The target is a VapC family toxin, or possibly one domain of it, from an Actinomycetes type II toxin-antitoxin system: MTSAFEPAHRWYLDTSAALKLFADEAESDALEQAILESSPQIFSSTLLETELRRVAVRHPEIAQSEISDFLQSIELVTLTQAAFRLAGQLPGATLRSLDALHLTAALLGGASAIVTYDRRLQAAARNMGLTALAPGQTQLP

The starting binder is a nanobody (VHH): EVQLVESGGGVVQPGGSLRLSCVASRITLNSPMMAWYRQTPGNQRDWLATIMLNRPNSYADSVKGRFTVSRDNAKNTVYLQMNSLRPEDTALYYCRDPKYGYWGQGTLVTVSS

Backbone model:
């Protein structure tokens, strides 16, 4: 009787979004509220690990152990060779390689939405029919 | 299979206190965001409080100053301390970890005079 359960919506977080859960940034409250209201399952990919550890290198006040603790709290899907191949073929001449990897990981991981504050990635996701969320982000005129 | 189990509910008089517990089996409860919710019949689950790994805890206005969240990592447990309870706090209470995509059975709190 304990496992009959409909899974929640799955939201993929790129590094810009994950930082707002890790640290206190301008949009952190809005992101938190969106997650609380929608109650999604959140996940990311092994790319997030590299990017967050690079943040700690640039910001010595952040310990690597804090990054390790945070990463244990997020489901991380592995980027396979097939994921790299697919990411390299995504349309959009302005889509940068790291953003293509995030988008690919979201799609292969079954995301119903990608959460990102990078406007290029938002546009790329929407062009492929994936909902892009950036709670609290100011809409540009 | 990971399960979050709420406990500590019961019947209490107005003005009383209860402490709810949320325990996970087979995993460490260290999500960057864990939250408590409550639900009355016929209504959606209402968010109450959030405990954060690296950010301050937050509370809904309806419980601010009366409810406190805390974490005991040694016991792999998250708590909701509820003080100055009112009849409108009567509800089924849940904890949730966004890493996992399900809800438990909850624990019932009844506040009656």
């Amino acid at each position: 009787m304990t496992s009959a359960f409909e899974p929640a919506h799955r939201w993929y977080l790129d590094t810009s979004a994950a930082l707002k859960l890790f640290a206190d940034e301008a949009e952190s409250d809005a992101l938190e509220q969106a997650i609380l209201e929608s109650s999604p399952q959140i996940f990311s990919s092994t790319l997030l690990e590299t990017e967050l550890r690079r943040v700690a290198v640039r910001h010595p006040e952040i310990a690597q152990s804090e990054i390790s603790d945070f990463l244990q709290s997020i489901e991380l899907v592995t980027l396979t060779q097939a994921a790299f191949r697919l990411a390299g073929q995504l349309p959009g001449a302005t889509l940068r390689s790291l953003d293509a990897l995030h988008l690919t990981a979201a799609l292969l991981g079954g995301a119903s939405a990608i959460v990102t504050y990078d406007r290029r990635l938002q546009a790329a996701a929407r062009n492929m029919g994936l909902t892009a969320l950036a709670p609290g982000q100011t809409q540009l005129p | 299979e990971v399960q979050l189990v709420e406990s500590g509910g019961g019947v209490v008089q107005p003005g009383g206190s209860l402490r709810l517990s949320c325990v996970a089996s087979r995993i460490t409860l260290n999500s960057p965001m864990m939250a408590w919710y409550r639900q009355t019949p016929g209504n959606q689950r209402d968010w109450l409080a959030t405990i954060m790994l690296n950010r301050p805890n937050s509370y809904a206005d309806s419980v601010k100053g009366r409810f406190t969240v805390s974490r005991d990592n040694a016991k792999n447990t998250v708590y909701l301390q509820m003080n100055s309870l009112r009849p409108e706090d009567t509800a089924l209470y849940y904890c949730r970890d966004p890493k996992y995509g399900y809800w438990g059975q909850g624990t019932l709190v009844t506040v009656s005079s």

The site on the target combines helical surfaces, including acidic E32 and hydrophobic I35, L36 and F70, with a short strand at Q41 and I42 and neighbouring loops. Numbering runs sequentially along each chain, without an antibody scheme. Every structure and outcome here reflects a computed view of the interface, not a laboratory measurement. Each variant alters the reference, the best design so far, and is compared with it. Swaps are always in the binder.

Swapping S to Y at position 58, in CDR2, would impair recognition of the target. True?

Prediction: True, recognition would be impaired. Binder S58 hydrogen-bonds to target E32, and with tyrosine the model cannot place the binder reliably. The ring may be too large for a spot that suits a small hydroxyl side chain. The starting design remains the reference.

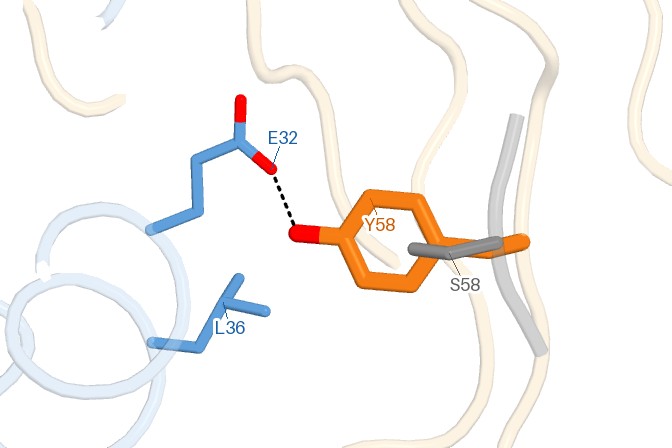
S to Y at position 58 near target E32 and L36, with the old side chain gray, the new one orange and target residues blue. Here and below, any dashes link polar atoms that lie close in one sampled model; the text counts only contacts that most of the models share.

Does P to D at position 32, in CDR1, reduce the binder's affinity?

Prediction: Yes, affinity seems to fall sharply. The proline rests against target F70 and S73, whereas the aspartate variant has no dependable pose. Burying a charge beside a phenylalanine is probably costly. The swap is dropped.

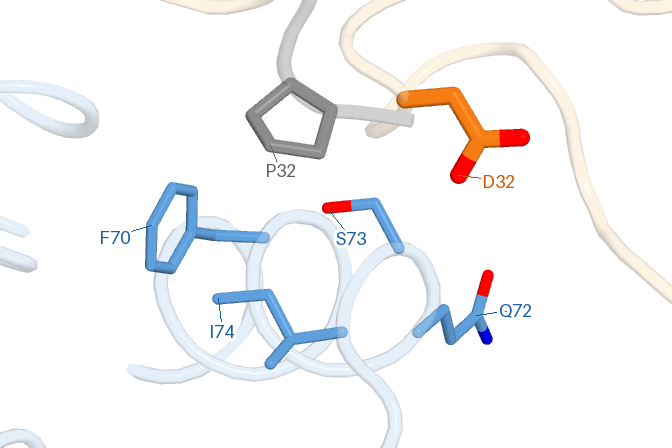
P to D at position 32, with target F70, Q72, S73 and I74.

Is Y to T at position 102, in CDR3, worth making?

Prediction: Not for binding, where no real change is expected. The tyrosine's contact with target F5 disappears, as does the hydrogen bond from binder N30 to target Q72. Neither appears essential, and the reference is unchanged.

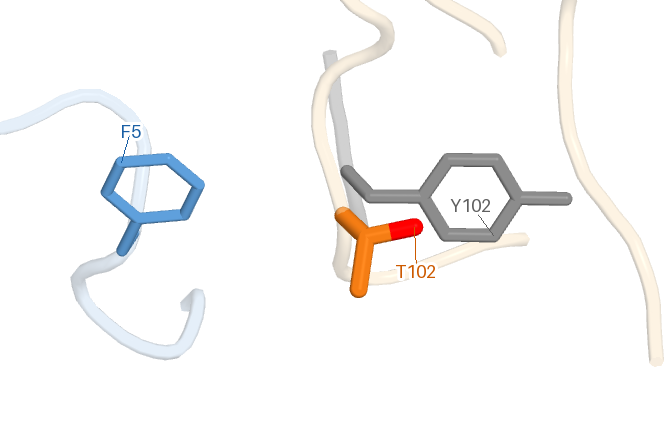
Y to T at position 102, with target F5.

Swapping T to Q at position 50, in CDR2, would impair recognition. True?

Prediction: Not true; recognition would improve greatly. Threonine only grazes target E32 and L36, while the longer glutamine settles against L36. Binder R96 also gains a hydrogen bond to the backbone of target P40, and binder W103 meets target S39. Glutamine plausibly fills a gap while offering a polar tip to an acidic neighbourhood. This variant becomes the reference.

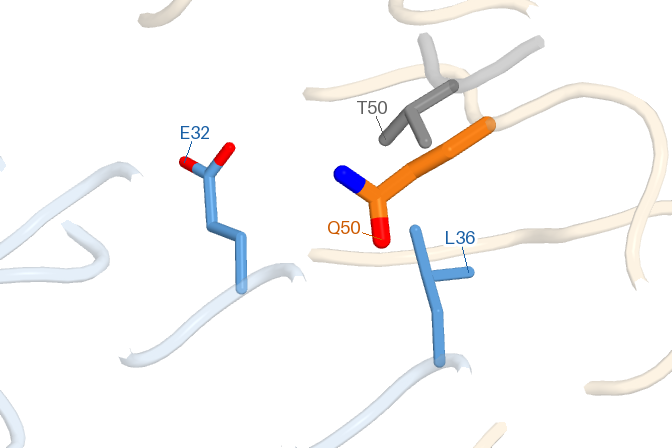
T to Q at position 50, with target E32 and L36.

Do P to L at position 98 and K to A at position 99, both in CDR3, reduce affinity?

Prediction: Yes, a large decrease is expected. Binder P98 lies against target I42 and pairs with its backbone. Leucine makes only glancing contacts, and the backbone pairing shifts to binder A99. The lysine's hydrogen bonds to target Q41 and Q72 go, along with its contacts with S73 and E75. The loop seems to sit differently, though either swap could be responsible. Neither is kept.

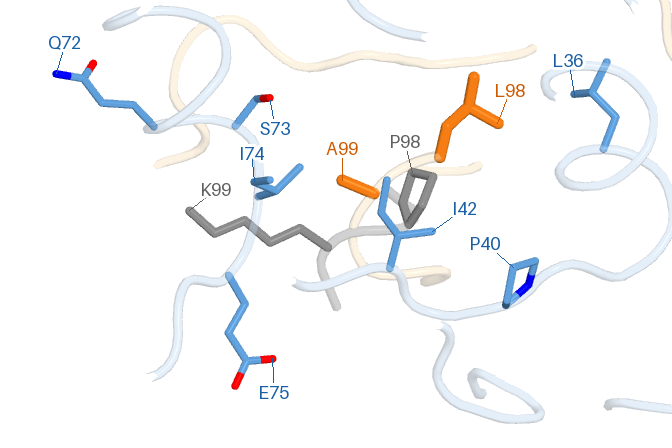
P to L at position 98 and K to A at position 99, with target residues including I42, Q72, S73 and I74.

Is it worth swapping P to F at both position 32, in CDR1, and position 98, in CDR3?

Prediction: Probably, yes, as a gain in binding is expected. Binder F32 keeps the proline's contacts with target F70 and S73 and reaches L21, I42 and I74. It also forms a backbone hydrogen bond with S73, plausibly because phenylalanine has the backbone NH that proline lacks. Binder F98 leans on target I35 and S39 and preserves the pairing with I42. Both rings suit this largely hydrophobic surface, but their contributions cannot be separated. Both enter the reference.

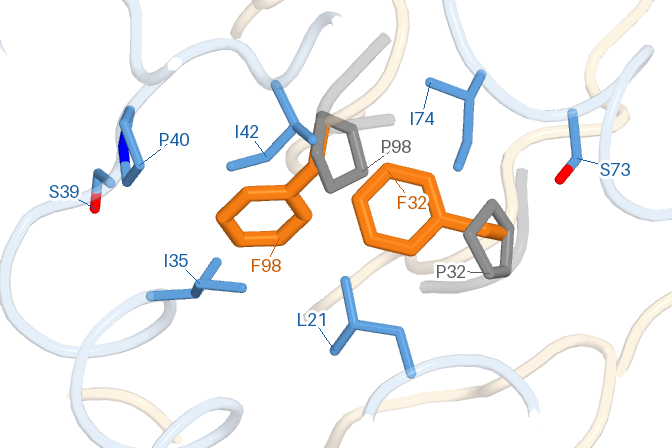
P to F at positions 32 and 98, with target residues including L21, I35, S39, I42 and S73.

Three CDR3 swaps, F to Y at position 98, K to P at position 99 and Y to I at position 100, would impair recognition. True?

Prediction: True, and severely. Binder Y98 still covers target I35 and S39, but the backbone pairing with I42 moves to binder P99, which lacks the lysine's hydrogen bonds to target Q41 and Q72. Position 100 only brushes target Q41 either way. Binder F32 also loses its backbone bond with target S73. Proline may distort the loop, although no swap is tested alone. The reference stands.

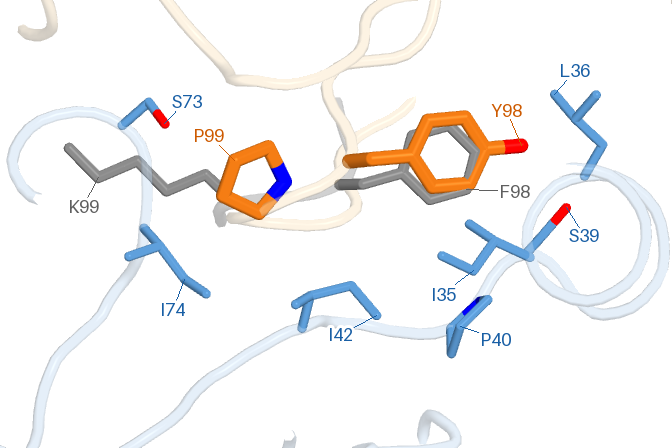
F to Y at position 98 and K to P at position 99, with target residues including I35, S39, I42 and S73.

Does N to T at position 57, in CDR2, reduce affinity?

Prediction: No, affinity seems steady. Neither side chain makes lasting contact with the target, which likely explains the tolerance, although nearby binder R55 rearranges some contacts. The reference keeps its asparagine.

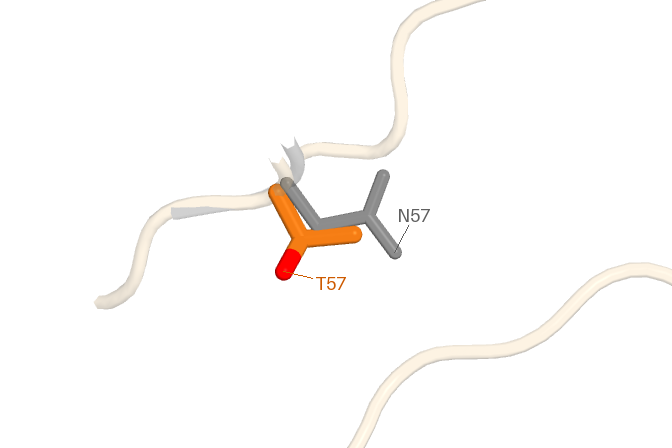
N to T at position 57, with no target residue close enough to be drawn.

Are N to K at position 30 and F to S at position 32, both in CDR1, worth making?

Prediction: Probably not; binding is expected to drop steeply. The asparagine hydrogen-bonds to the backbone of target Q72, while lysine finds no stable partner. Serine gives up the ring's broad contact with target L21, I42, F70 and I74, and binder M33 loses touch with target I35 and L36. Uncovering that hydrophobic patch is the likelier cause, but the swaps come together. Both are discarded.

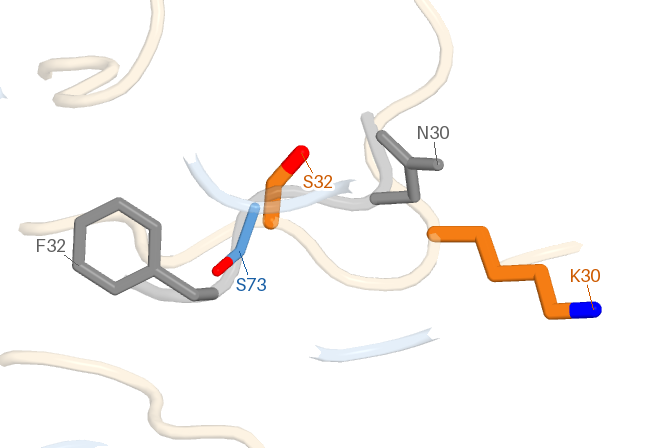
N to K at position 30 and F to S at position 32 near target S73, with the old binder laid onto the new pose.

Swapping Q to T at position 50, in CDR2, and K to R at position 99, in CDR3, would impair recognition. True?

Prediction: True, recognition would suffer. In the current reference, binder Q50 hydrogen-bonds to target E32 and rests on L36, which threonine scarcely reaches. Arginine keeps the lysine's bond to target Q72 but loses the backbone bond to Q41 and the contact with E75. Undoing the earlier gain at position 50 could explain the decline, leaving arginine's own effect uncertain. The reference holds.

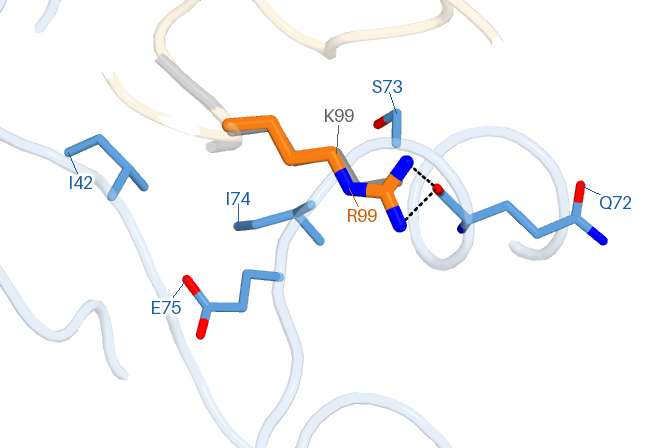
K to R at position 99, with target I42, Q72, S73, I74 and E75.

Do A to M at position 35, in CDR1, G to I at position 101 and Y to I at position 102, both in CDR3, reduce affinity?

Prediction: Yes, affinity seems to decrease greatly. Binder A35 lightly touches target L36, binder G101 skims target Q41, and binder Y102 has no consistent contact. The variant yields no trustworthy pose, so contacts cannot identify the cause. Enlarging the alanine and glycine may crowd the interface or strain the loop. None is adopted.

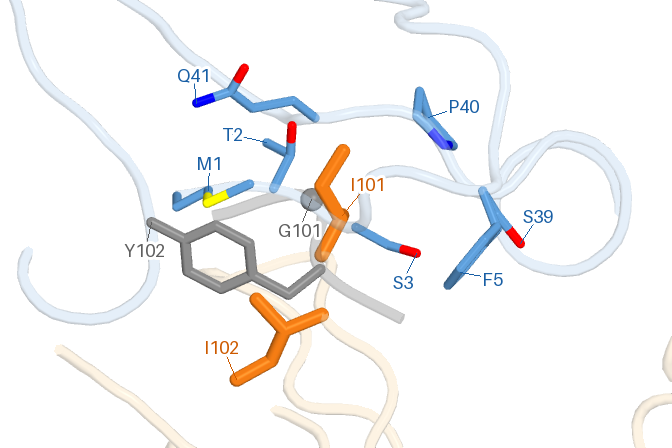
G to I at position 101 and Y to I at position 102, with target residues including F5, S39, P40 and Q41.

Is it worth combining N to W at position 54 and R to K at position 55, in CDR2, with K to I at position 99, in CDR3?

Prediction: Probably not; a large loss of binding is expected. Tryptophan extends the asparagine's contact with target F22 to E66, D69 and F70. However, binder R55 forms salt bridges with target D24, D29 and E32, and lysine retains only the one with E32. Isoleucine cannot supply K99's side-chain bond to target Q72, and binder F32 loses target F70 and S73. The added bulk apparently cannot offset these losses, and the reference stays.

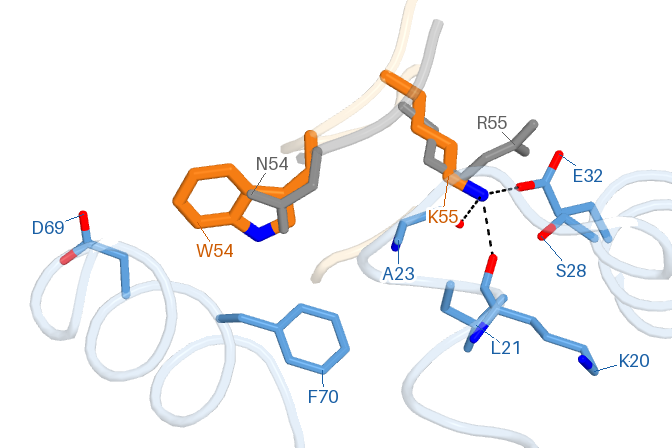
N to W at position 54 and R to K at position 55, with target residues including A23, E32, D69 and F70.

Swapping S to A at position 31 (CDR1), N to T at position 57 (CDR2) and R to Y at position 96 (CDR3) would impair recognition. True?

Prediction: Not true; recognition would improve. Position 31 just grazes target S73 before and after, and position 57 stays out of contact. Binder Y96 keeps the arginine's hydrogen bonds to the backbone of target S39 and P40, adds one to the backbone of Q41, and lies against P40. A hydroxyl-tipped ring suits exposed backbone beside a proline, making it the likeliest contributor, though it is not tested alone. All three swaps join the reference.

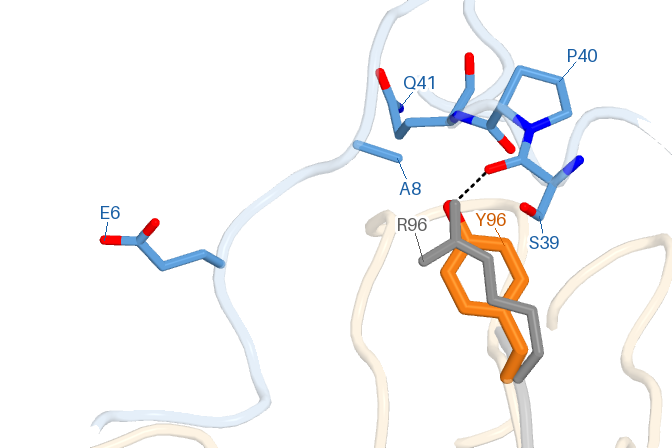
R to Y at position 96, with target E6, A8, S39, P40 and Q41.

Does Q to W at position 50, in CDR2, reduce affinity?

Prediction: Yes, affinity seems to decrease. Tryptophan presses against target E32, I35 and L36 but forfeits the glutamine's hydrogen bond to E32. Binder F32 also loses its contact with target I42 and its backbone bond with S73. Given threonine's showing, this position appears to need reach without excess bulk. Glutamine stays.

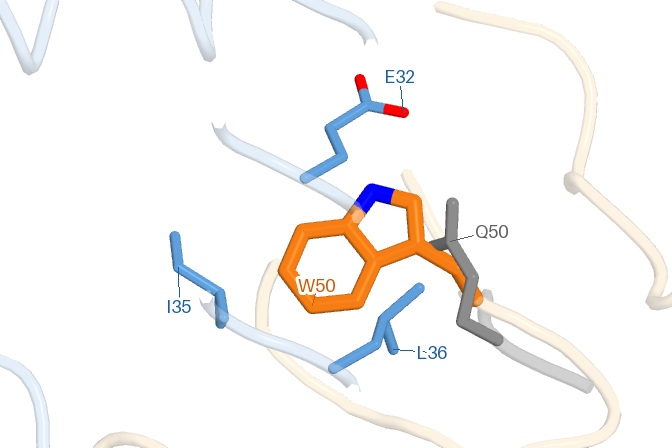
Q to W at position 50, with target E32, I35 and L36.

Is F to S at position 98, in CDR3, worth making?

Prediction: Probably not; binding is expected to fall. Serine preserves the backbone pairing with target I42 but loses the ring's contacts with I35, L36 and S39. This single swap suggests that the side chain contributes beyond the backbone bond. The reference keeps phenylalanine.

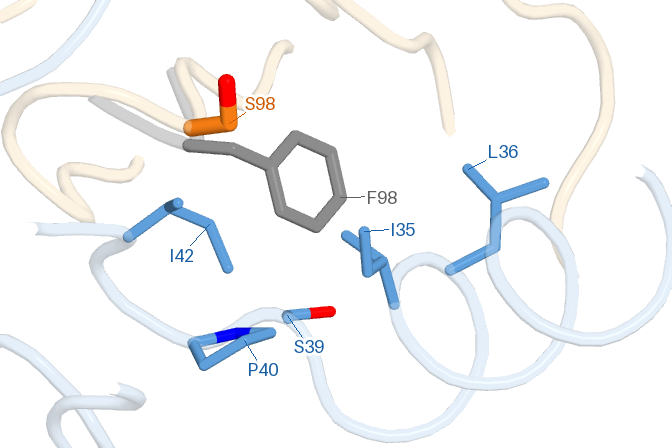
F to S at position 98, with target I35, L36, S39, P40 and I42.

The best design overall carries A31, F32, Q50, T57, Y96 and F98. It has a confidently modelled interface and is predicted to bind far better than the start: EVQLVESGGGVVQPGGSLRLSCVASRITLNAFMMAWYRQTPGNQRDWLAQIMLNRPTSYADSVKGRFTVSRDNAKNTVYLQMNSLRPEDTALYYCYDFKYGYWGQGTLVTVSS

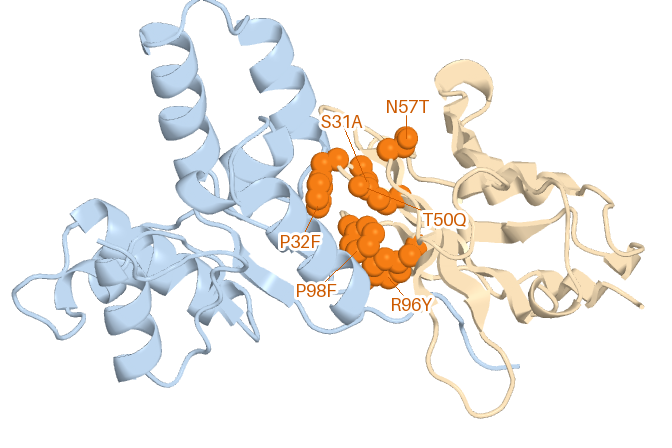
The whole final complex, with the target pale blue, the binder pale orange and side chains that differ from the start as orange spheres.

The predictions favor a binder that covers the target's hydrophobic surface and meets the polar groups around it. Phenylalanine at binder position 32 covers target L21, I42, F70 and I74, while another at 98 joins binder M33 and W47 around target I35 and L36. Position 50 suits a medium-length polar side chain, glutamine, reaching target E32 and L36. Arginine at 55 matches the acidic cluster of target D24, D29 and E32. In CDR3, the favored arrangement has Y96 bonding to the target backbone from S39 to Q41, position 98 pairing with target I42, and K99 reaching target Q72.

The predictions disfavor aspartate at binder position 32, serine at 98, threonine or tryptophan at 50 and tyrosine at 58. Shrinking F32, replacing R55 or K99, and enlarging A35 or G101 also look risky, though these occur only in combined swaps. Positions 57 and 102 each accept threonine with little expected change.